# Side-chain replacements in a minibinder against a Ralstonia phage protein

The starting design is an 88-residue helical minibinder that meets its target, a phage protein from Ralstonia, mainly through its first and third helices.

Target sequence: MNVTITSNEAQAEPATTVPTGNLNDGMTVTDAKGRSITLKRPTLLAQFCLVEAAGESASNAVYMNMVRPILFVTAINGESVLQPTTKLQVDSLIQRLGEEGYEAIATALLVEMGATTQEEEIASLKK

Starting binder sequence: DDDDEKYYKRLFIYFILFRKTGFLFLLLIYLLKAKRKGKDTKKIRRMVLKKLKKTFKELREEFEDDEEFQEIIDEYEEQFLEFLDAIQ

Folding the sequences together gives this model.
Amino acid sequence: MNVTITSNEAQAEPATTVPTGNLNDGMTVTDAKGRSITLKRPTLLAQFCLVEAAGESASNAVYMNMVRPILFVTAINGESVLQPTTKLQVDSLIQRLGEEGYEAIATALLVEMGATTQEEEIASLKK
Amino acid sequence: DDDDEKYYKRLFIYFILFRKTGFLFLLLIYLLKAKRKGKDTKKIRRMVLKKLKKTFKELREEFEDDEEFQEIIDEYEEQFLEFLDAIQ
């Protein structure tokens, strides 16, 4: 039986795109420019490689924390994003994401991680 | 080679700091967003400062006998404190 799903397959993909998934399987956010950014929890190796790619900038805590969200990016508008291996590649990805991309990613990470860790941390502080 | 060993030791130290301070970054973003919304940020700021001090205290204790690690920990903490102060 060849039940051809018409152009609805293309629309079904956007229509079946849940605004959020989870970081283990991949989640998608939309930035202020309308770009679809796919996020996934980075491996330990990816984290080490980012620190190495940062080079001497690894001593700059503000820089390292500002670039941390790029670890989670696996695709932009469906195009795969390779993990940067040089400082130039790190900085290029930051510029590509821009303020709009960065804010969407940071907000998503804050919601995903803050709900569980923040509540536990607040309870710990009350003791 | 001594130069290579120093390079990889420093790289490892920054890797540890990167992993241990990720939550502090999220707290700083949370503080910034609360301030933009005009919320009272005094409690949030105090929580961030307390977590910051606890994180770096634990790092100093874990690497107590490593003076190079202590110096880099101090540099990192100072940068976080400066960033926190800039948020106001």

On the first helix, binder Leu11, Tyr14, Phe15, Phe18 and Phe25 cover a largely hydrophobic surface between target Leu44 and Leu71, while binder Leu26 reaches target Leu110 and Met113. On the third helix, binder Tyr76, Gln79, Phe80 and Phe83 lie along the target stretch from Ala58 to Asn65. All structures and binding effects described here are computed predictions and have not been measured in a laboratory.

Each mutant is made from the best design so far and compared with it. Replacements are always in the binder.

## 1. Phe18→Ile

Binder Phe18 packs against target Gln47, Leu50, Val51, Met64, Arg68 and Leu71, and makes a backbone hydrogen bond to Arg68. What Phe18→Ile produces is essentially unaltered predicted binding, and it is not kept.

Isoleucine retains only target Val51, Met64 and Arg68. The binder shifts, bringing its Phe23 onto target Met113 and Gly114, which may offset the lost packing.

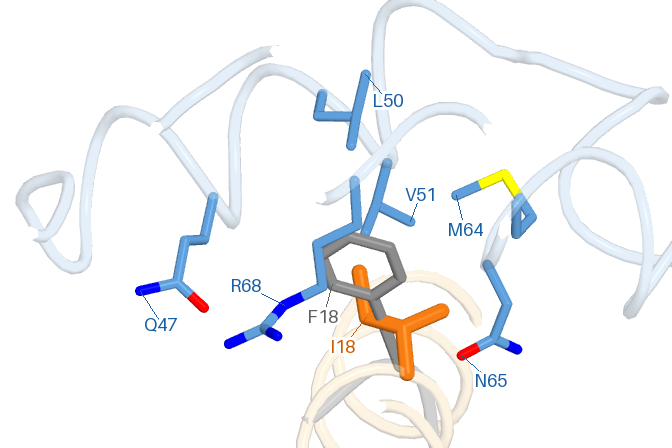
Phe18→Ile near target Val51, Met64 and Arg68, with the old binder laid onto the new pose, the old side chain gray, the new one orange and target residues blue. These views use one predicted model apiece and draw its polar contacts as dashes; a bond that most other predictions lack is treated as absent in the text.

## 2. Phe23→Tyr + Met47→Val

Binder Phe23 only grazes target Gln118, and binder Met47, on the second helix, rests on target Ile122. In the prediction, the pair appears to be neutral, so the starting design stays.

Tyr23 finds no steady partner, and Val47 lies against target Leu125. Exchanging one peripheral hydrophobic contact for another probably changes little.

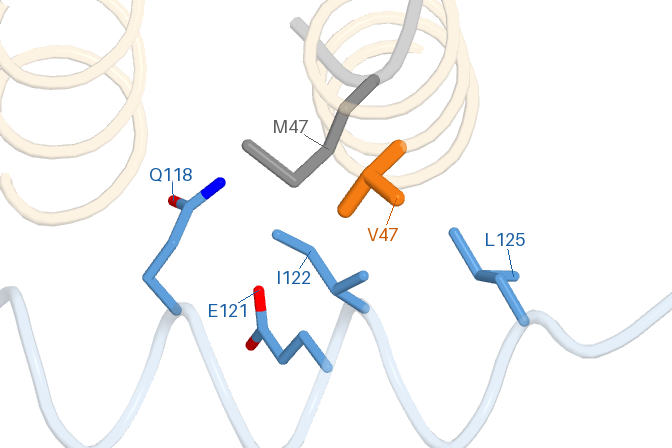
Met47→Val beside target Ile122 and Leu125.

## 3. Phe18→Val + Lys20→Arg

Binder Phe18 spans the patch around target Val51, Met64 and Arg68, whereas Lys20 has no steady target contact. Following these replacements, predicted binding is enhanced, and both are carried forward.

Val18 packs on target Met64 and Arg68, and Arg20 stays off the interface. The pose shifts, again placing binder Phe23 on target Met113 and Gly114, though binder Arg19 now lies near the like charge of target Arg68. A smaller residue at position 18 may let the helix settle more favorably. However, isoleucine gives similar new contacts without a gain, and neither replacement is tested alone.

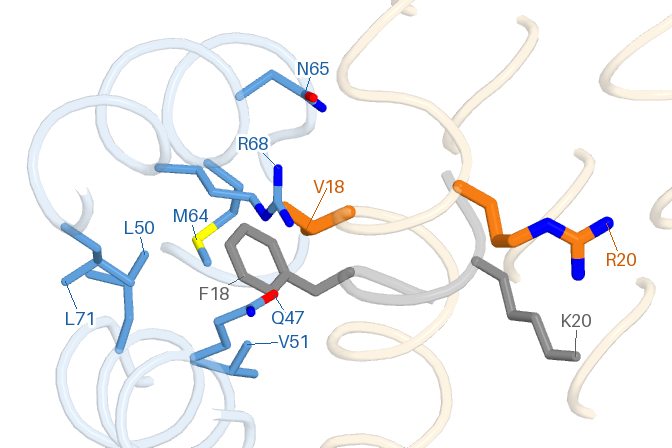
Phe18→Val + Lys20→Arg, with target Val51, Met64 and Arg68 among the residues drawn.

## 4. Phe23→Ser

In the shifted pose, binder Phe23 covers target Leu110, Met113 and Gly114. The predicted call on Phe23→Ser is much worse, and it is discarded.

Serine barely reaches target Met113, and binder Tyr30 loses target Leu110. A small polar side chain evidently cannot cover this hydrophobic patch as a ring does.

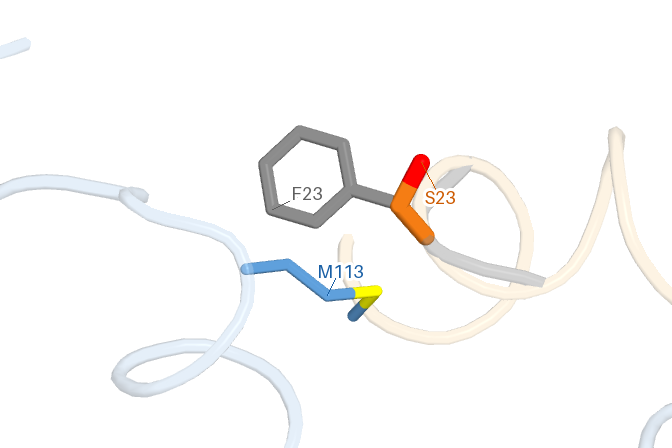
Phe23→Ser near target Met113, with the old binder laid onto the new pose.

## 5. Tyr76→Trp

Binder Tyr76 hydrogen-bonds to the backbone of target Ala58 and packs on target Ser59 and Ala61. What Tyr76→Trp produces is tighter predicted binding, and this mutant becomes the best design so far.

Tryptophan gives up the hydrogen bond and lies on target Ala61 and Met64. Binder Tyr14 gains target Val51, binder Val18 gains target Asn65, and binder Arg36 forms a salt bridge with target Glu99. The larger ring plausibly buries enough nonpolar surface to outweigh the lost bond.

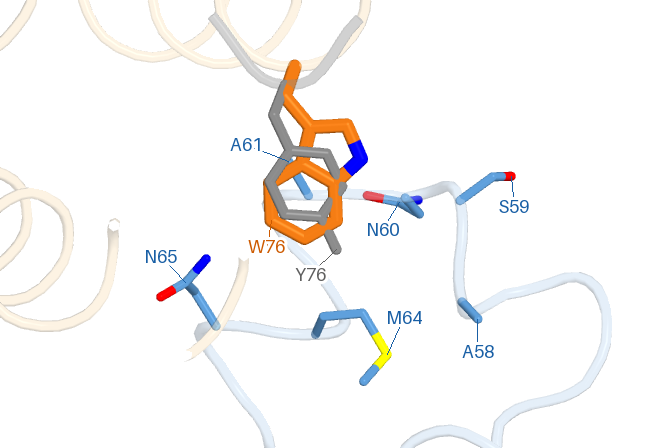
Tyr76→Trp among target Ala58, Ser59, Ala61 and Met64.

## 6. Arg36→Asn + Phe80→Gln

Binder Arg36 pairs with target Glu99, and binder Phe80 packs on target Ala61. The two replacements appear to compromise modelled binding severely, and neither is kept.

Asn36 has no steady contact. Gln80 stays on target Ala61 and hydrogen-bonds to target Asn65, but the pose moves and binder Val18 loses Asn65. The missing salt bridge, the missing ring or both could be responsible.

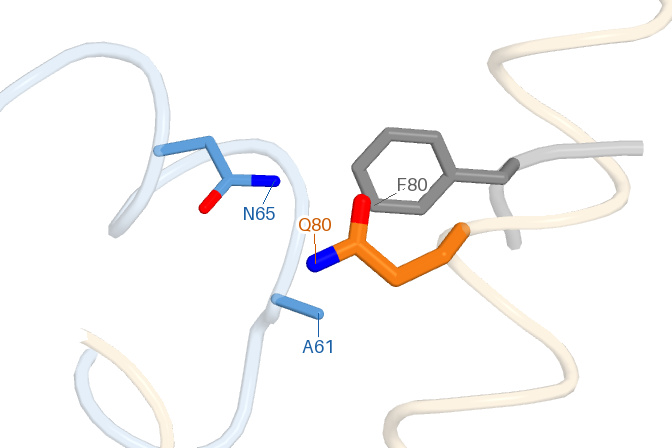
Phe80→Gln beside target Ala61 and Asn65.

## 7. Phe83→Asn

Binder Phe83 packs on target Val62. Following Phe83→Asn, predicted binding is sharply reduced, and phenylalanine stays.

Asparagine hardly touches the valine. A short amide is probably a poor cover for a side chain that offers only hydrocarbon.

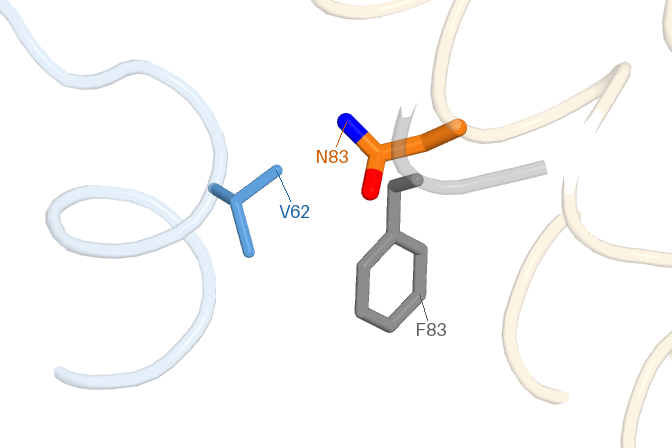
Phe83→Asn next to target Val62.

## 8. Phe83→Ala

The same ring, resting on target Val62, is now cut back to a methyl group. The predicted call on Phe83→Ala is worse, and it is not kept.

Alanine only brushes target Val62, and binder Tyr14 loses target Val51. The comparison suggests that reach matters here, and that the polarity of asparagine adds a further cost.

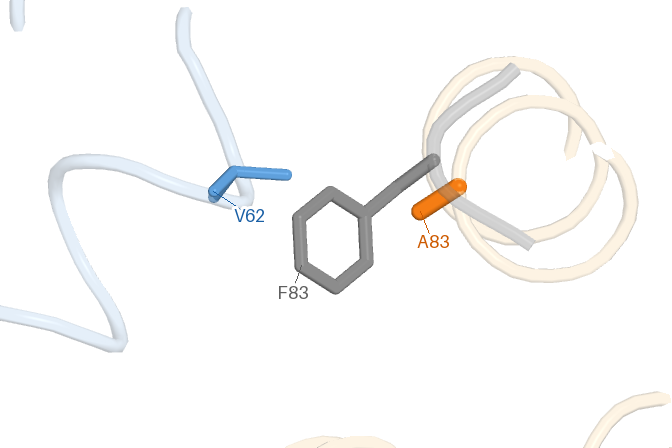
Phe83→Ala next to target Val62.

## 9. Arg19→Phe + Leu26→Val

Binder Arg19 hydrogen-bonds to target Gln47 while lying near target Arg68, and binder Leu26 packs on target Ala106, Leu109 and Leu110. What the pair produces is far weaker predicted binding, and it is dropped.

The mutant cannot be placed reliably on the target, so its contacts are unknown. Phenylalanine cannot make the side-chain hydrogen bond and valine has less reach than leucine, but their effects cannot be separated.

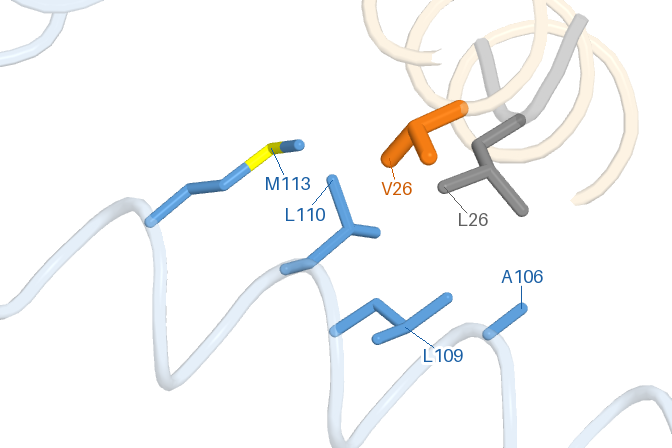
Leu26→Val with target Ala106, Leu109, Leu110 and Met113.

## 10. Phe23→Tyr

Binder Phe23 lies across target Leu110, Met113 and Gly114. In the prediction, Phe23→Tyr appears to boost binding, and it is carried forward.

Tyrosine covers the same residues, while binder Lys33 loses a salt bridge to target Glu103, so the contacts do not explain the gain. The same replacement is part of the neutral pair in mutant 2, where position 23 is barely engaged. Its value may therefore depend on the pose.

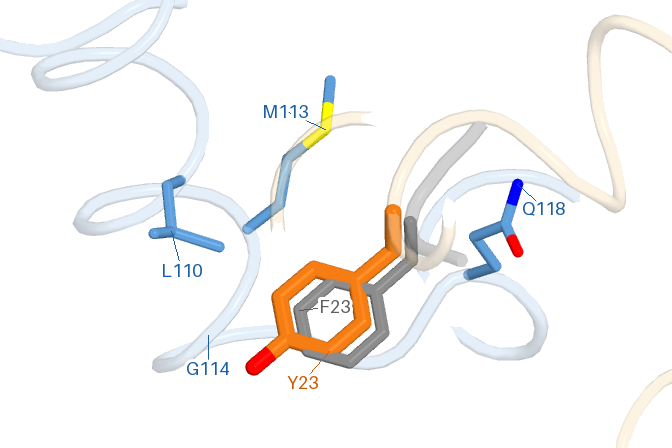
Phe23→Tyr with target Leu110, Met113, Gly114 and Gln118.

## 11. Leu11→Lys + Lys37→Arg

Binder Leu11 packs on target Val51 and Glu52, and binder Lys37 has no steady partner. Following these replacements, predicted binding is about the same, and they are not adopted.

Lys11 keeps target Val51 and pairs with target Glu52, while binder Arg37 and Lys33 both pair with target Glu103. These salt bridges may add little because water competes for the charged groups.

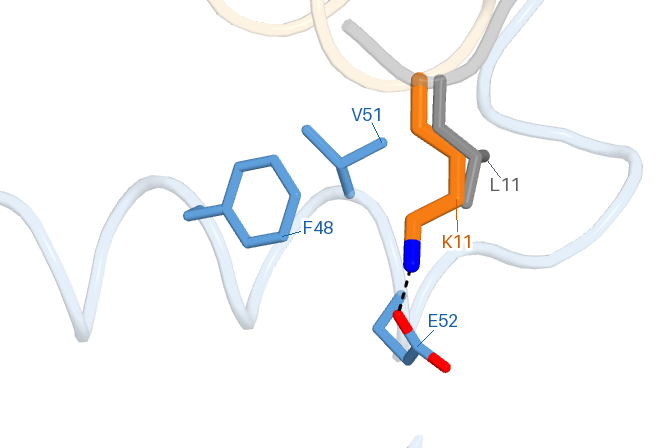
Leu11→Lys beside target Phe48, Val51 and Glu52.

## 12. Leu81→Lys

Binder Leu81, on the third helix, makes no lasting contact with the target. The predicted call on Leu81→Lys is no real difference, and leucine stays.

Lysine also remains clear of the target, which probably explains why the charge is tolerated.

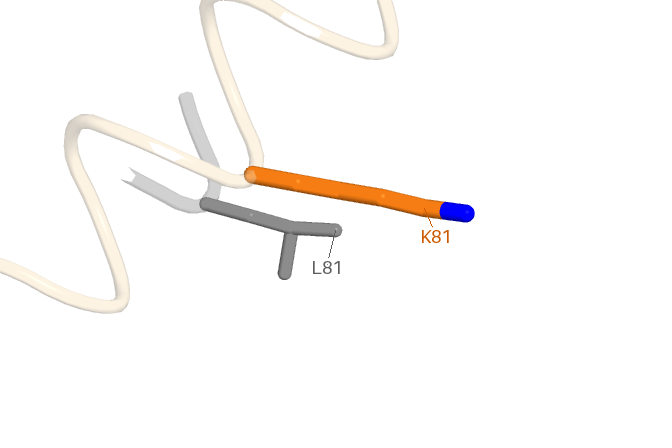
Leu81→Lys, with no target residue close enough to be drawn.

## 13. Phe80→Glu

Binder Phe80 rests on target Ala61. What Phe80→Glu produces is much weaker predicted binding, and it is discarded.

Glutamate still touches target Ala61, but binder Val18 loses target Asn65 and binder Tyr23 loses target Leu110 and Met113. New second-helix contacts with target Ile122 and Leu125 do not compensate. A charge against this nonpolar spot probably unsettles the wider interface.

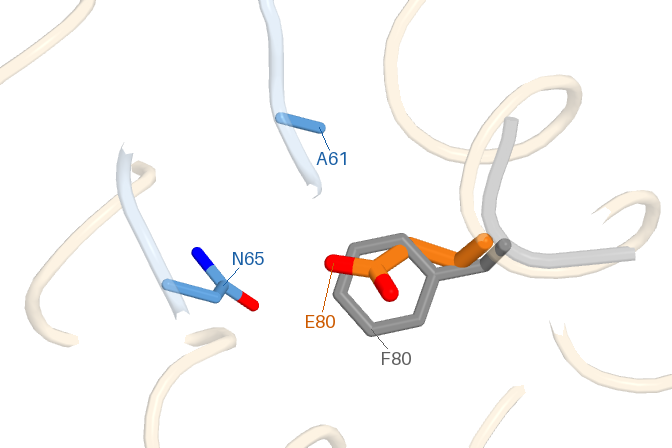
Phe80→Glu beside target Ala61 and Asn65.

## 14. Glu58→Asp + Phe80→Met

Binder Glu58, on the second helix, has no steady target contact, while binder Phe80 packs on target Ala61. This pair appears to compromise modelled binding and is not kept.

Asp58 stays off the target, and Met80 only skims target Ala61 and Asn65. Hydrogen bonds form from binder Tyr7 to target Glu52 and from the backbone of binder Gly22 to target Asn65, but seemingly fail to make up for the looser packing.

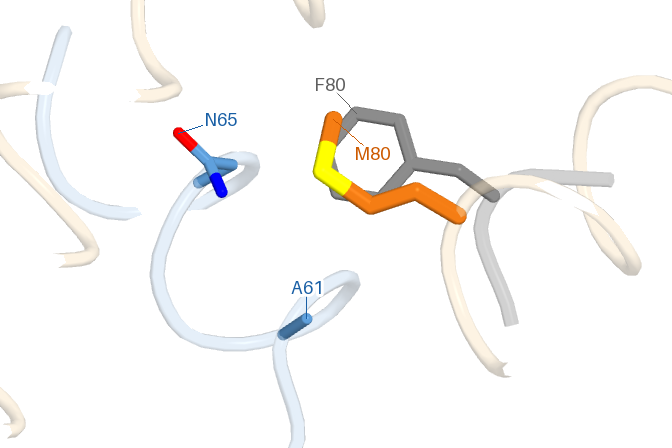
Phe80→Met, from the double mutant, beside target Ala61 and Asn65.

## 15. Lys33→Leu

Binder Lys33 only lightly touches target Thr107. Following Lys33→Leu, predicted binding is essentially unaltered, and lysine stays.

Leucine leans on target Glu103, a charged neighbor that probably offers it little hydrophobic burial.

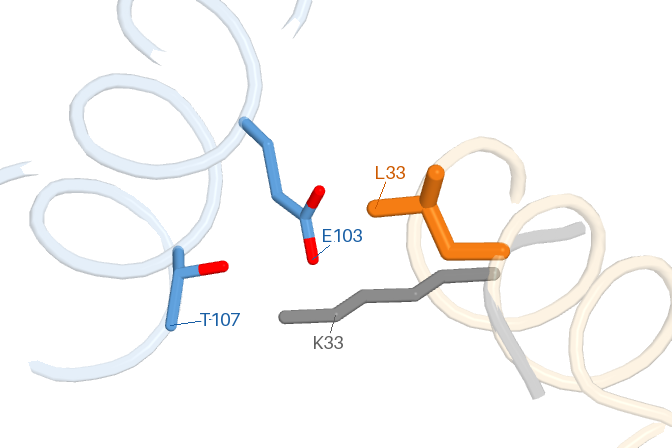
Lys33→Leu near target Glu103 and Thr107.

## 16. Phe80→Met

Binder Phe80, which packs on target Ala61, is now replaced with methionine alone. The predicted call on Phe80→Met is worse, and it is not kept.

Methionine again makes only glancing contact with target Ala61 and Asn65, and the hydrogen bond from binder Gly22 recurs. This replacement is therefore enough to account for the loss in mutant 14. A flexible hydrophobic chain seems less harmful here than a charge, yet inferior to a rigid ring.

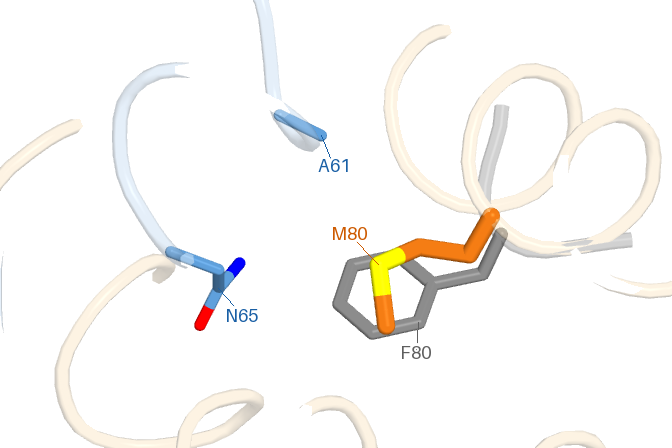
Phe80→Met, as a single replacement, beside target Ala61 and Asn65.

## 17. Val18→Ala

Binder Val18 packs on target Met64, Asn65 and Arg68. What Val18→Ala produces is far weaker predicted binding, and valine stays.

Alanine loses target Met64 and scarcely reaches the other two. The site accommodates phenylalanine, isoleucine and valine, but a lone methyl group probably leaves it underfilled.

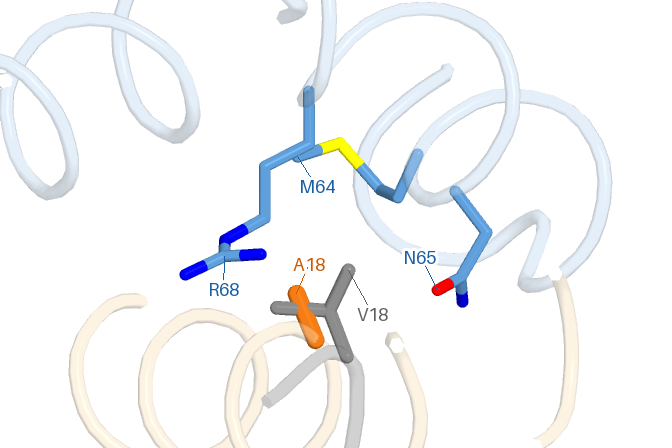
Val18→Ala with target Met64, Asn65 and Arg68.

## The final design and what the target favors

The best design overall is mutant 10, which carries Phe18→Val + Lys20→Arg + Phe23→Tyr + Tyr76→Trp. It is predicted to bind far better than the starting design, and its interface is modelled with confidence.

Final binder sequence: DDDDEKYYKRLFIYFILVRRTGYLFLLLIYLLKAKRKGKDTKKIRRMVLKKLKKTFKELREEFEDDEEFQEIIDEWEEQFLEFLDAIQ

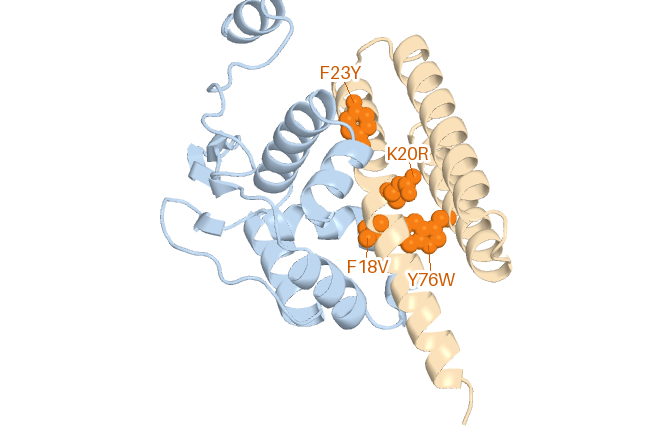
The final complex, with the target pale blue, the binder pale orange and the side chains that differ from the start as orange spheres.

The predictions favor hydrophobic coverage of two target regions. Around target Ala61, Val62 and Met64, they favor tryptophan at binder position 76, phenylalanine at 80 and 83, and a compact branched residue at 18, with valine present in the best design. Over target Leu110, Met113 and Gly114, they favor an aromatic ring at binder position 23, preferably tyrosine once the pose brings it into contact.

Binder Tyr14, Phe15, Phe25, Leu27 and Tyr30 add packing, and Thr21 and Gln79 supply hydrogen bonds, though none is varied here. Binder Arg19, Leu26 and Arg36 are changed only in pairs that lower predicted binding, so retaining them is the cautious choice.

The replacements tried at binder positions 11, 33, 37 and 81 leave predicted binding about the same, even where they add salt bridges. What the predictions disfavor is shrinking position 18 to alanine, or exchanging the rings at 23, 80 and 83 for small, polar, charged or flexible side chains.